The target was a response regulator receiver protein from Ferroglobus: MGLKVLVVEDDPVVREILKTILKDHFVIEADNGEEAVKLYKYHKPDVVLMDIVLPDKDRIQATEEILKEDENAVIIGITAFAAAKKEAMLKAGAKEVIEKPLNRTKILEAIERYAKAK

The starting binder was an antibody Fv, numbered sequentially along each chain: VH: EVQLVESGGALVQPGRSLRLSCAASGFNISESFMHWVRQAPGKGLEWVSGILPSGSTYGYADSVKGRFTISRDNAKNSLYLQVNSLRAEDTALYYCVKTDYKIEGDNFQIIAGGYWGQGTLVTVSS VL: DIVMTQFPLSLPVTPGEPASISCRSSQSLVNILGFTRLDWYLQKPGQSPQLLIYLASNRASGVPDRFSGSGSGTDFTLKISRVEAEDVGVYYCMQSLRRETFGQGTRLEIK

Predicted complex (target, then binder):
């Protein structure tokens, strides 16, 4: 059954790739943390995929703001950098942080793992 | 044979509007990233706006935000740029640009194919 | 915006000699898939730009192997192992991570 998935990603090529992977779901797109918070409130997605590759505090702030609005929010972080960025996102409340190399299977399994628990 | 043919450029006074067109052939415009890039005379390249294969607008350069609108007509296989409230600094050759990407297997691969039209000239002069 | 800075802005070379162009970004160009979103274009006199190198180091179709790209993160280099007369033009680096921006251009001239 299709889920509502909010994808927060600056790179439009990555967003199109993720939409192809998530073709059986309803994808909502944001390219920054501020927009992500607004779209979360409006759409109440089942899962958020949050890109944290960029040196960008707004992703951590967006995670915190979403969880303040909905303590049960399912936020999965995605990062190229494991240690410092991973810890910051987990402290902010992300359910998991997926590390590179990314692939189709990792993304789909993470969504299924946490969307069912919600 | 990918072909991109721009049209609609003109000499106009400040404050006027134009609609730039890009007729595409040799591919389905709905399957590609499409962009407008401009080049002022004797200057470098400046990205203006883009539209994704899904039809979502990718965004606008700050210099044109609120004045320009990108759009696409899949039935006509054409890309458009509505350019409103034109200013002298908008004087440029406007290029239509196609790029591509590809997913292979469980690992991702982006294969760039950069095709550019010949451009359509917009001149904004008092 | 991501600022792209090229060096040098003007590059006179003798035919047959190597050439090197540098490009620096104000932030990392690596996306969540691990791709470095840095491309190189050549605009020959009177022509539209043409893609030379994509994703920092991959030659576009039909580009001679005397062209190579390298670098990661924020520092990138385009090299031409042996400059030929047909290589004259303006070289641009471009980031495609978000709201594409170009370097100022490097004008390569034959002396």
């Amino acid at each position: 059954m299709g889920l509502k998935v909010l994808v927060v990603e600056d790179d439009p090529v990555v967003r199109e790739i993720l939409k192809t992977i998530l073709k059986d779901h309803f994808v909502i797109e944001a390219d920054n943390g501020e927009e992500a918070v607004k779209l979360y409130k409006y759409h109440k997605p089942d899962v958020v995929l949050m890109d944290i590759v960029l040196p960008d505090k707004d992703r951590i702030q967006a995670t915190e703001e979403i969880l303040k609005e909905d303590e049960n929010a399912v936020i999965i972080g995605i990062t190229a950098f494991a240690a410092a960025k991973k810890e910051a996102m987990l402290k902010a409340g992300a359910k998991e942080v997926i590390e590179k190399p990314l692939n189709r299977t990792k993304i789909l399994e993470a969504i299924e793992r946490y969307a069912k628990a919600k | 044979e990918v072909q991109l043919v721009e049209s609609g450029g003109a000499l106009v006074q400040p404050g006027r509007s134009l609609r730039l067109s890009c007729a595409a052939s040799g591919f389905n415009i709905s399957e590609s990233f499409m962009h407008w890039v401009r080049q002022a005379p004797g200057k470098g390249l400046e990205w203006v706006s883009g539209i994704l294969p899904s039809g979502s607008t990718y965004g606008y350069a700050d210099s044109v935000k609120g004045r320009f609108t990108i759009s696409r007509d899949n039935a006509k296989n054409s890309l458009y740029l509505q350019v409103n409230s034109l200013r002298a600094e908008d004087t440029a050759l406007y290029y239509c640009v196609k790029t591509d990407y590809k997913i292979e297997g469980d690992n991702f691969q982006i294969i760039a194919g950069g095709y550019w039209g010949q451009g359509t000239l917009v001149t904004v002069s008092s | 915006d991501i600022v792209m800075t090229q060096f040098p802005l003007s590059l006179p070379v003798t035919p047959g000699e190597p050439a090197s162009i540098s490009c620096r970004s104000s932030q990392s160009l690596v996306n969540i898939l691990g791709f470095t979103r840095l491309d190189w274009y050549l605009q020959k006199p009177g022509q539209s730009p043409q893609l030379l190198i994509y994703l920092a180091s991959n030659r576009a179709s039909g580009v001679p192997d005397r062209f190579s790209g390298s670098g990661s993160g924020t520092d990138f280099t385009l090299k031409i192992s042996r400059v030929e007369a047909e290589d004259v033009g303006v070289y641009y680096c471009m980031q495609s991570l978000r709201r594409e921006t170009f370097g100022q251009g490097t004008r390569l001239e034959i002396k």

The site combined a largely hydrophobic helical face (the target's V13, V14, I17 and I21) with an acidic cluster (E9, D10, D11 and D51) and the loop around L102. The heavy chain lay along the helix, while the light chain reached toward the acids. All structures and binding effects here were computed, not observed. Each mutant was compared with the template, meaning the best design up to that point.

The first mutant combined light-chain V30G and N31V in CDR-L1. In predicted binding, it was a step backward. Light-chain V30 had only grazed the target's V53, but N31 had hydrogen-bonded to the target's D11 and packed against D11 and V14. Valine's side chain cannot make that bond, and glycine makes a loop more flexible. Either could have mattered, but the mutant could not be placed reliably on the target.

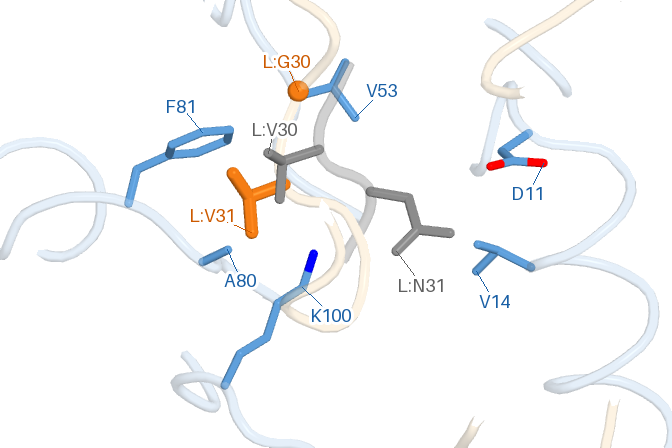
Light-chain N31V and V30G near the target's D11, V14 and V53, with old side chains gray, new ones orange and target residues blue. These views use one predicted model apiece and draw its polar contacts as dashes; a bond that most other predictions lack is treated as absent in the text.

Heavy-chain S56D with light-chain I32V brought no real change in predicted affinity. The new aspartate in CDR-H2 sat near the target's E29, a like charge. The shorter valine lost the target's E9 but still touched V14, D51 and I78. The template stayed.

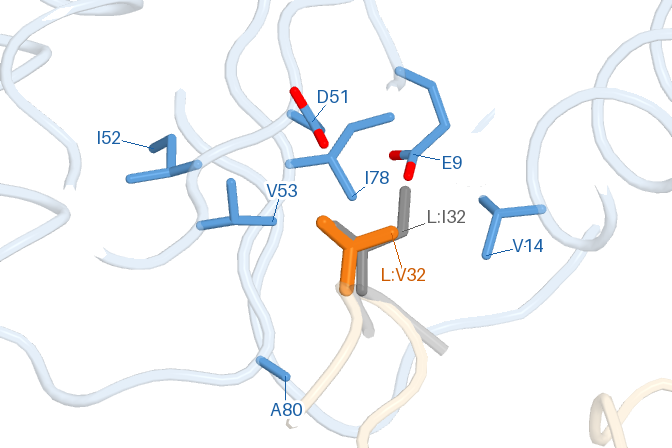
Light-chain I32V among the target's E9, V14, D51 and I78.

Heavy-chain N107D with light-chain I32M appeared to boost predicted binding greatly, and this mutant became the template. The heavy-chain position, in CDR-H3, went from brushing the target's N103 to making no stable contact. The methionine gave up the target's V14, kept E9, D51 and I78, reached L49 and L102, and formed a hydrogen bond with E9 involving the backbone. Nearby, light-chain S28 and V30 gained backbone hydrogen bonds with the target's L54 and K100, though heavy-chain S54 lost its bond to the target's K19. A long, flexible side chain plausibly filled this pocket better, but the paired changes left the credit uncertain.

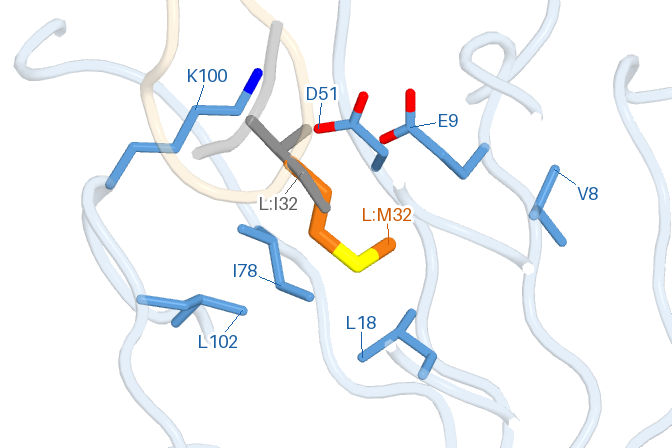
Light-chain I32M with the target's E9, D51, I78 and L102.

The heavy-chain L52V and I103A mutant showed essentially unchanged binding in the prediction. Alanine in CDR-H3 kept the target's I17 but no longer reached T20. In CDR-H2, valine packed against the target's E16 where leucine had skimmed P12, and neighboring S54 gained hydrogen bonds to the target's E16 and K19. Light-chain N31 lost a backbone bond with the target's K100, so gains and losses may have canceled. Neither change was kept.

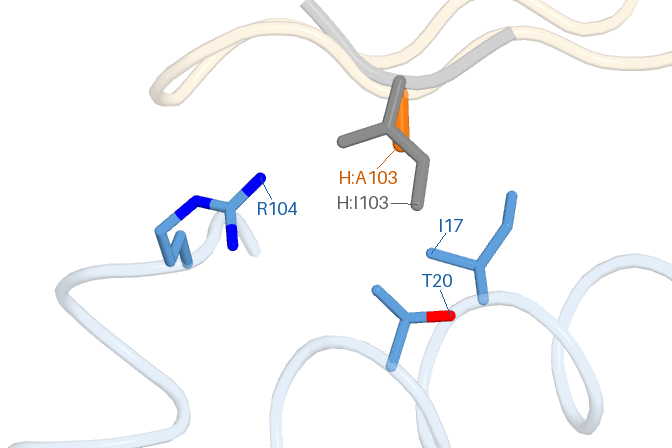
Heavy-chain I103A beside the target's I17 and T20.

The modeled complex suggested that heavy-chain T57W with F108L loosened binding. Tryptophan only brushed the target's R15 and D31, from a position that had made no lasting contact. At the other position, in CDR-H3, phenylalanine had covered the target's I17, I21, N103 and I107, while leucine retained just I21 and N103. The smaller side chain probably covered too little of this hydrophobic patch.

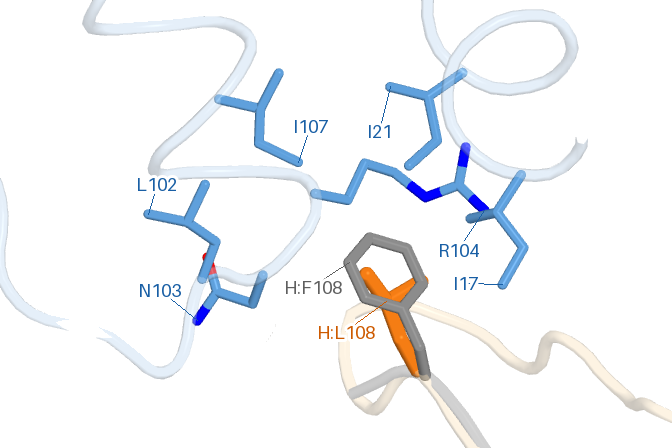
Heavy-chain F108L with the target's I17, I21, N103 and I107.

With heavy-chain F108L and G114A, the complex was expected to form less readily. Neither glycine nor alanine engaged the target, and leucine again let go of the target's I17 and I107. CDR-L1 picked up some packing but lost its backbone bonds with the target's L54 and K100. A second loss with a different partner change strengthened the case for phenylalanine.

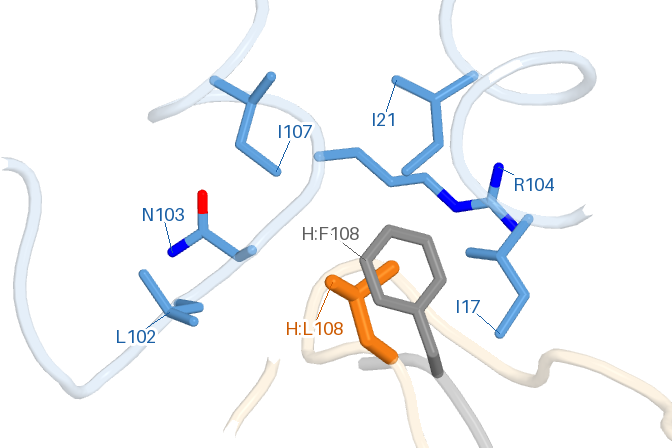
Heavy-chain F108L against the target's I17, I21 and I107.

Heavy-chain G105E with light-chain L97Y was a step down in predicted binding. The glycine had made a backbone hydrogen bond with the target's R104, whereas glutamate hardly met that residue despite its opposite charge. The tyrosine in CDR-L3 kept leucine's contacts with the target's D10 and D11, added V53 and hydrogen-bonded to D51. Those additions may not have repaid the lost backbone bonds, which included light-chain N31's with the target's K100.

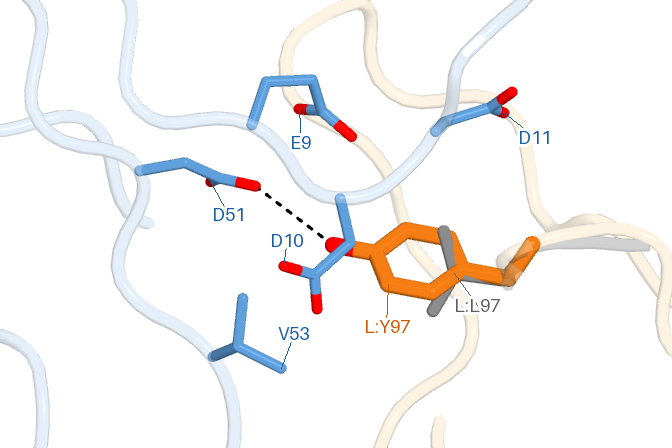
Light-chain L97Y near the target's D10, D11, D51 and V53.

Heavy-chain Y101I with light-chain L33A came out with a loss in computed affinity. Isoleucine preserved tyrosine's contacts with the target's V13 and I17. Alanine, however, traded leucine's packing on the target's V14 and I17 for glancing contacts, and adjacent light-chain M32 lost the target's L49. An underfilled hydrophobic patch seemed the likelier cause.

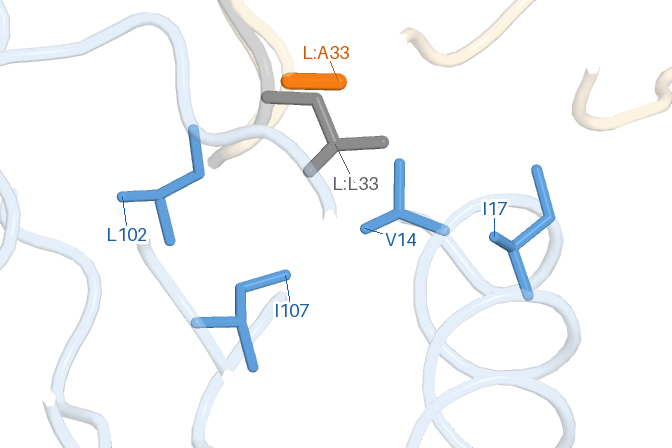
Light-chain L33A with the target's V14, I17 and L102.

Heavy-chain D106P with light-chain R37Q appeared to compromise predicted binding severely. The aspartate had rested against the target's N103 and hydrogen-bonded to T105, and the arginine in CDR-L1 had formed a salt bridge with the target's D11. Proline restricts the backbone and has no polar side chain, while glutamine has no charge. No trustworthy pose emerged, so their effects could not be separated.

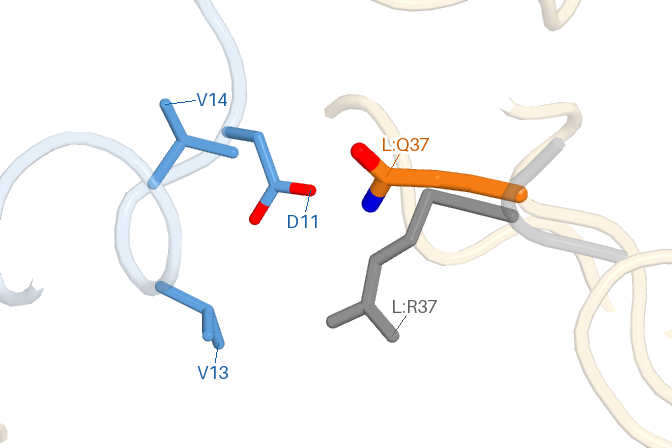
Light-chain R37Q, laid onto the template's pose, near the target's D11, V13 and V14.

The heavy-chain G105R and light-chain M32V mutant showed sharply reduced binding in the model. Arginine kept glycine's backbone bond with the target's R104, though it brought a like charge. Valine touched the target's V14, D51, I78 and T79 but lost methionine's hold on E9, L49 and L102. Light-chain S28 and V30 also lost their backbone bonds, suggesting that methionine had helped seat the whole loop.

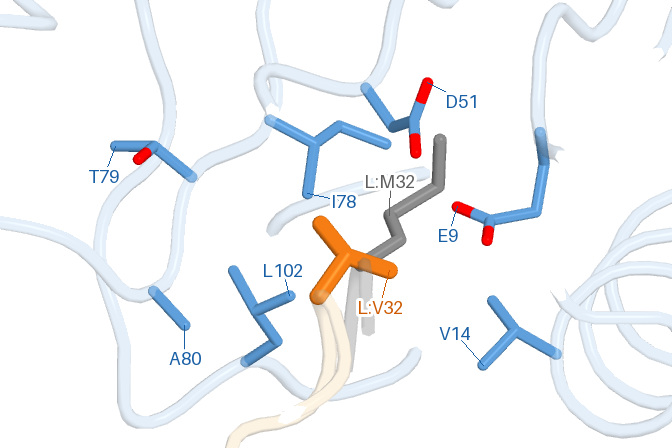
Light-chain M32V among the target's E9, V14, D51, I78 and L102.

Modeling suggested that heavy-chain D106T with light-chain M32I loosened binding greatly. Threonine gave up aspartate's contacts with the target's N103 and T105. Isoleucine kept most of methionine's partners and gained a backbone bond with the target's L102, but touched V14 instead of L49. Both the missing CDR-H3 contacts and a poorer fit in the pocket could have contributed.

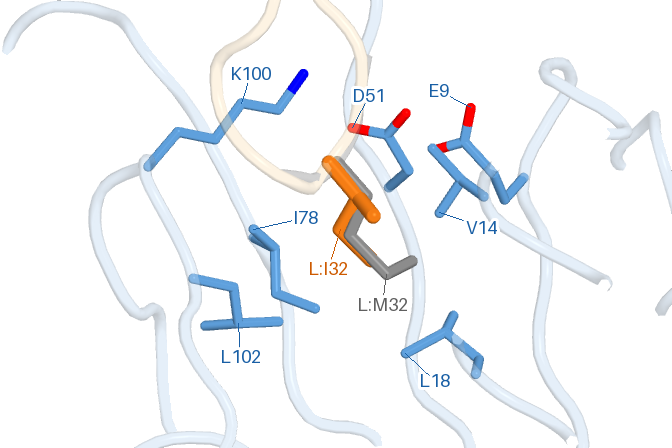
Light-chain M32I with the target's E9, V14, D51 and L102.

With light-chain M32I and L33F, the complex was predicted to form far less readily. Phenylalanine extended leucine's packing from the target's V14 and I17 to L18, L102 and I107. Isoleucine, meanwhile, lost the target's E9, L49 and D51, packing only on V14 and I78. The bulky ring may have kept its neighbor from settling into the pocket.

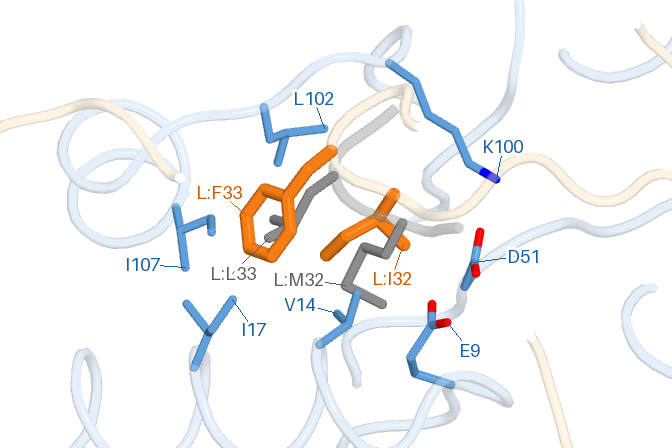
Light-chain M32I and L33F near the target's E9, V14, I17 and L102.

Light-chain R37K with R99K was an improvement in predicted binding, and both changes entered the template. Lysine kept arginine's packing and salt bridge with the target's D11, while the other position, in CDR-L3, made no stable contact before or after. Elsewhere, light-chain Q27 gained a hydrogen bond to the target's D10, and heavy-chain L52 packed against the target's E16. A subtle repositioning might have helped, since the changed residues' own contacts did not explain the gain.

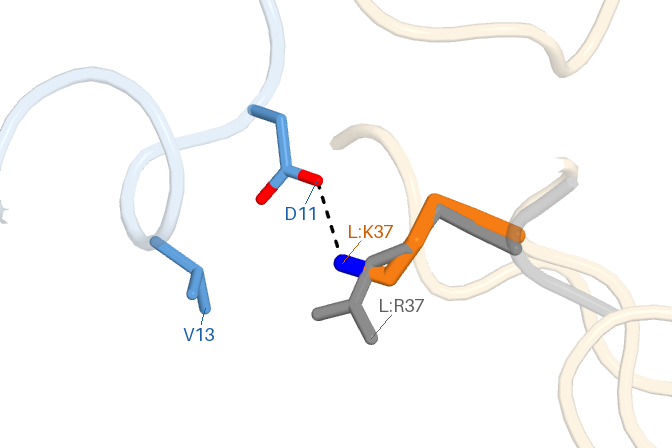
Light-chain R37K beside the target's D11 and V13.

Heavy-chain F33Y with L52V gave a drop in predicted affinity. Tyrosine in CDR-H1 touched the target's V13 and E16 as phenylalanine had, and valine kept leucine's contact with E16. Heavy-chain S54 gained hydrogen bonds to that glutamate, but light-chain L33 lost the target's I17 and its backbone bond with L102. The cost may therefore have fallen away from the changed positions.

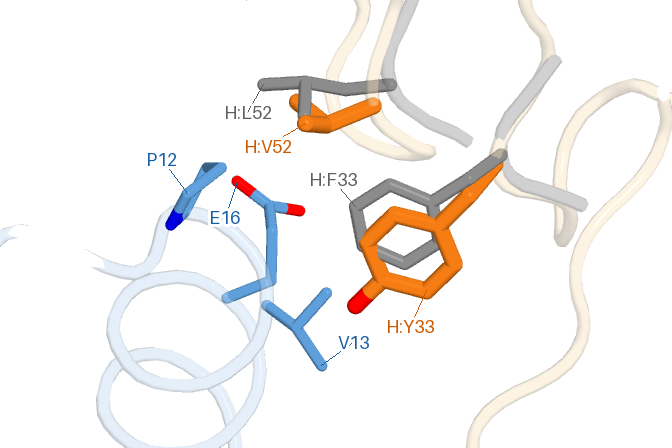
Heavy-chain F33Y and L52V with the target's P12, V13 and E16.

Heavy-chain G113T with light-chain L33F appeared to weaken modeled binding drastically. The heavy-chain position engaged the target in neither form. Phenylalanine added packing on the target's L18 and L102 but lost leucine's backbone bond with L102, and light-chain M32 no longer reached the target's L49. Crowding was again plausible, although threonine could also have disturbed CDR-H3.

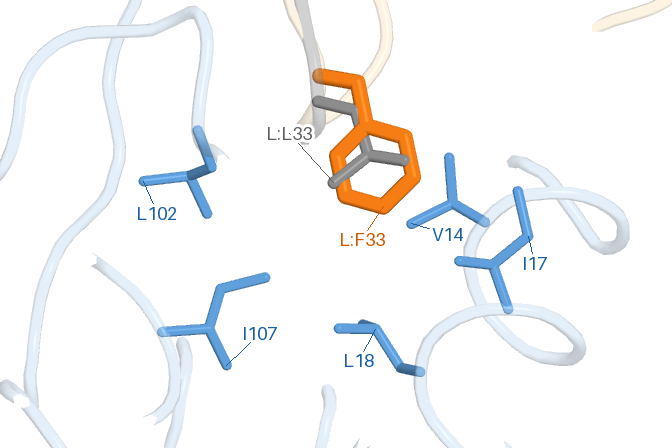
Light-chain L33F among the target's V14, I17, L18 and L102.

The heavy-chain L52V and light-chain L33F mutant showed reduced predicted binding. Valine kept the target's E16, and heavy-chain S54 gained hydrogen bonds to the target's E16 and K19. Phenylalanine added the target's L18 and I107, but once more the backbone bond with L102 disappeared, as did light-chain M32's contact with the target's L49. Broader packing seemed a poor trade for the loop's fit.

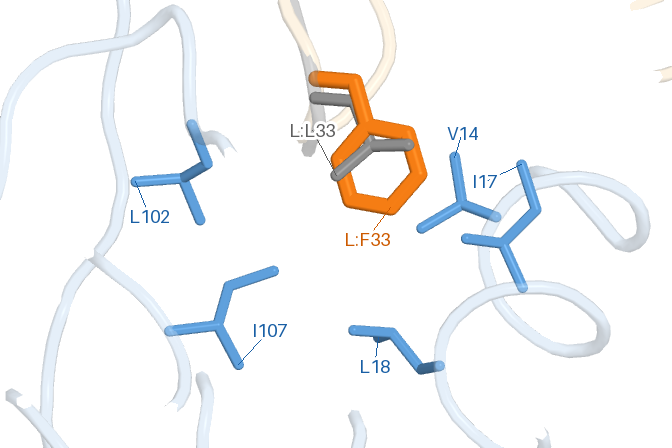
Light-chain L33F with the target's V14, I17, L18 and I107.

The best design carried heavy-chain N107D and light-chain I32M, R37K and R99K, and was predicted to bind far better than the start, with a confidently modeled interface: VH: EVQLVESGGALVQPGRSLRLSCAASGFNISESFMHWVRQAPGKGLEWVSGILPSGSTYGYADSVKGRFTISRDNAKNSLYLQVNSLRAEDTALYYCVKTDYKIEGDDFQIIAGGYWGQGTLVTVSS VL: DIVMTQFPLSLPVTPGEPASISCRSSQSLVNMLGFTKLDWYLQKPGQSPQLLIYLASNRASGVPDRFSGSGSGTDFTLKISRVEAEDVGVYYCMQSLRKETFGQGTRLEIK

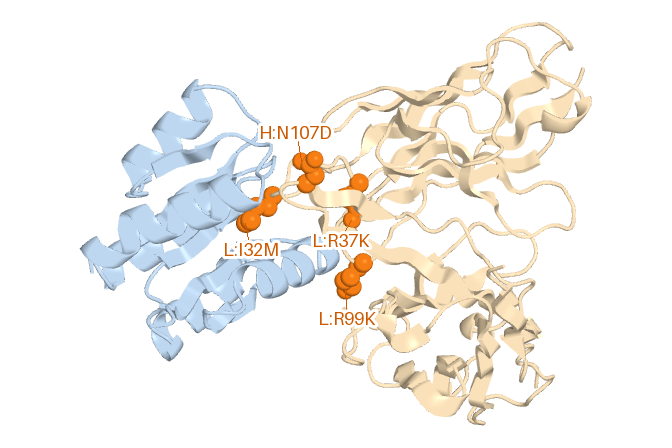
The final complex, with the target pale blue, the binder pale orange and side chains that differ from the start as orange spheres.

Because changes came in pairs, the lessons were inferences. Above all, the predictions favored a well-seated CDR-L1. That meant a long, flexible methionine at light-chain 32, reaching the target's L49, I78 and L102, and a medium-sized leucine at light-chain 33 against the target's V14 and I17, with the loop's backbone bonds to the target's L54, K100 and L102 intact. The favored design met the target's acidic D10 and D11 with positive charges at light-chain 98 and 37 and hydrogen bonds from light-chain Q27 and N31. On the heavy chain, the predictions favored an aromatic F108 over the target's I17, I21 and I107, and a hydrogen-bonding D106 beside the target's N103 and T105. They argued against valine or isoleucine at light-chain 32, alanine or phenylalanine at light-chain 33, a smaller side chain at heavy-chain 108, and extra contacts bought at the expense of backbone hydrogen bonds.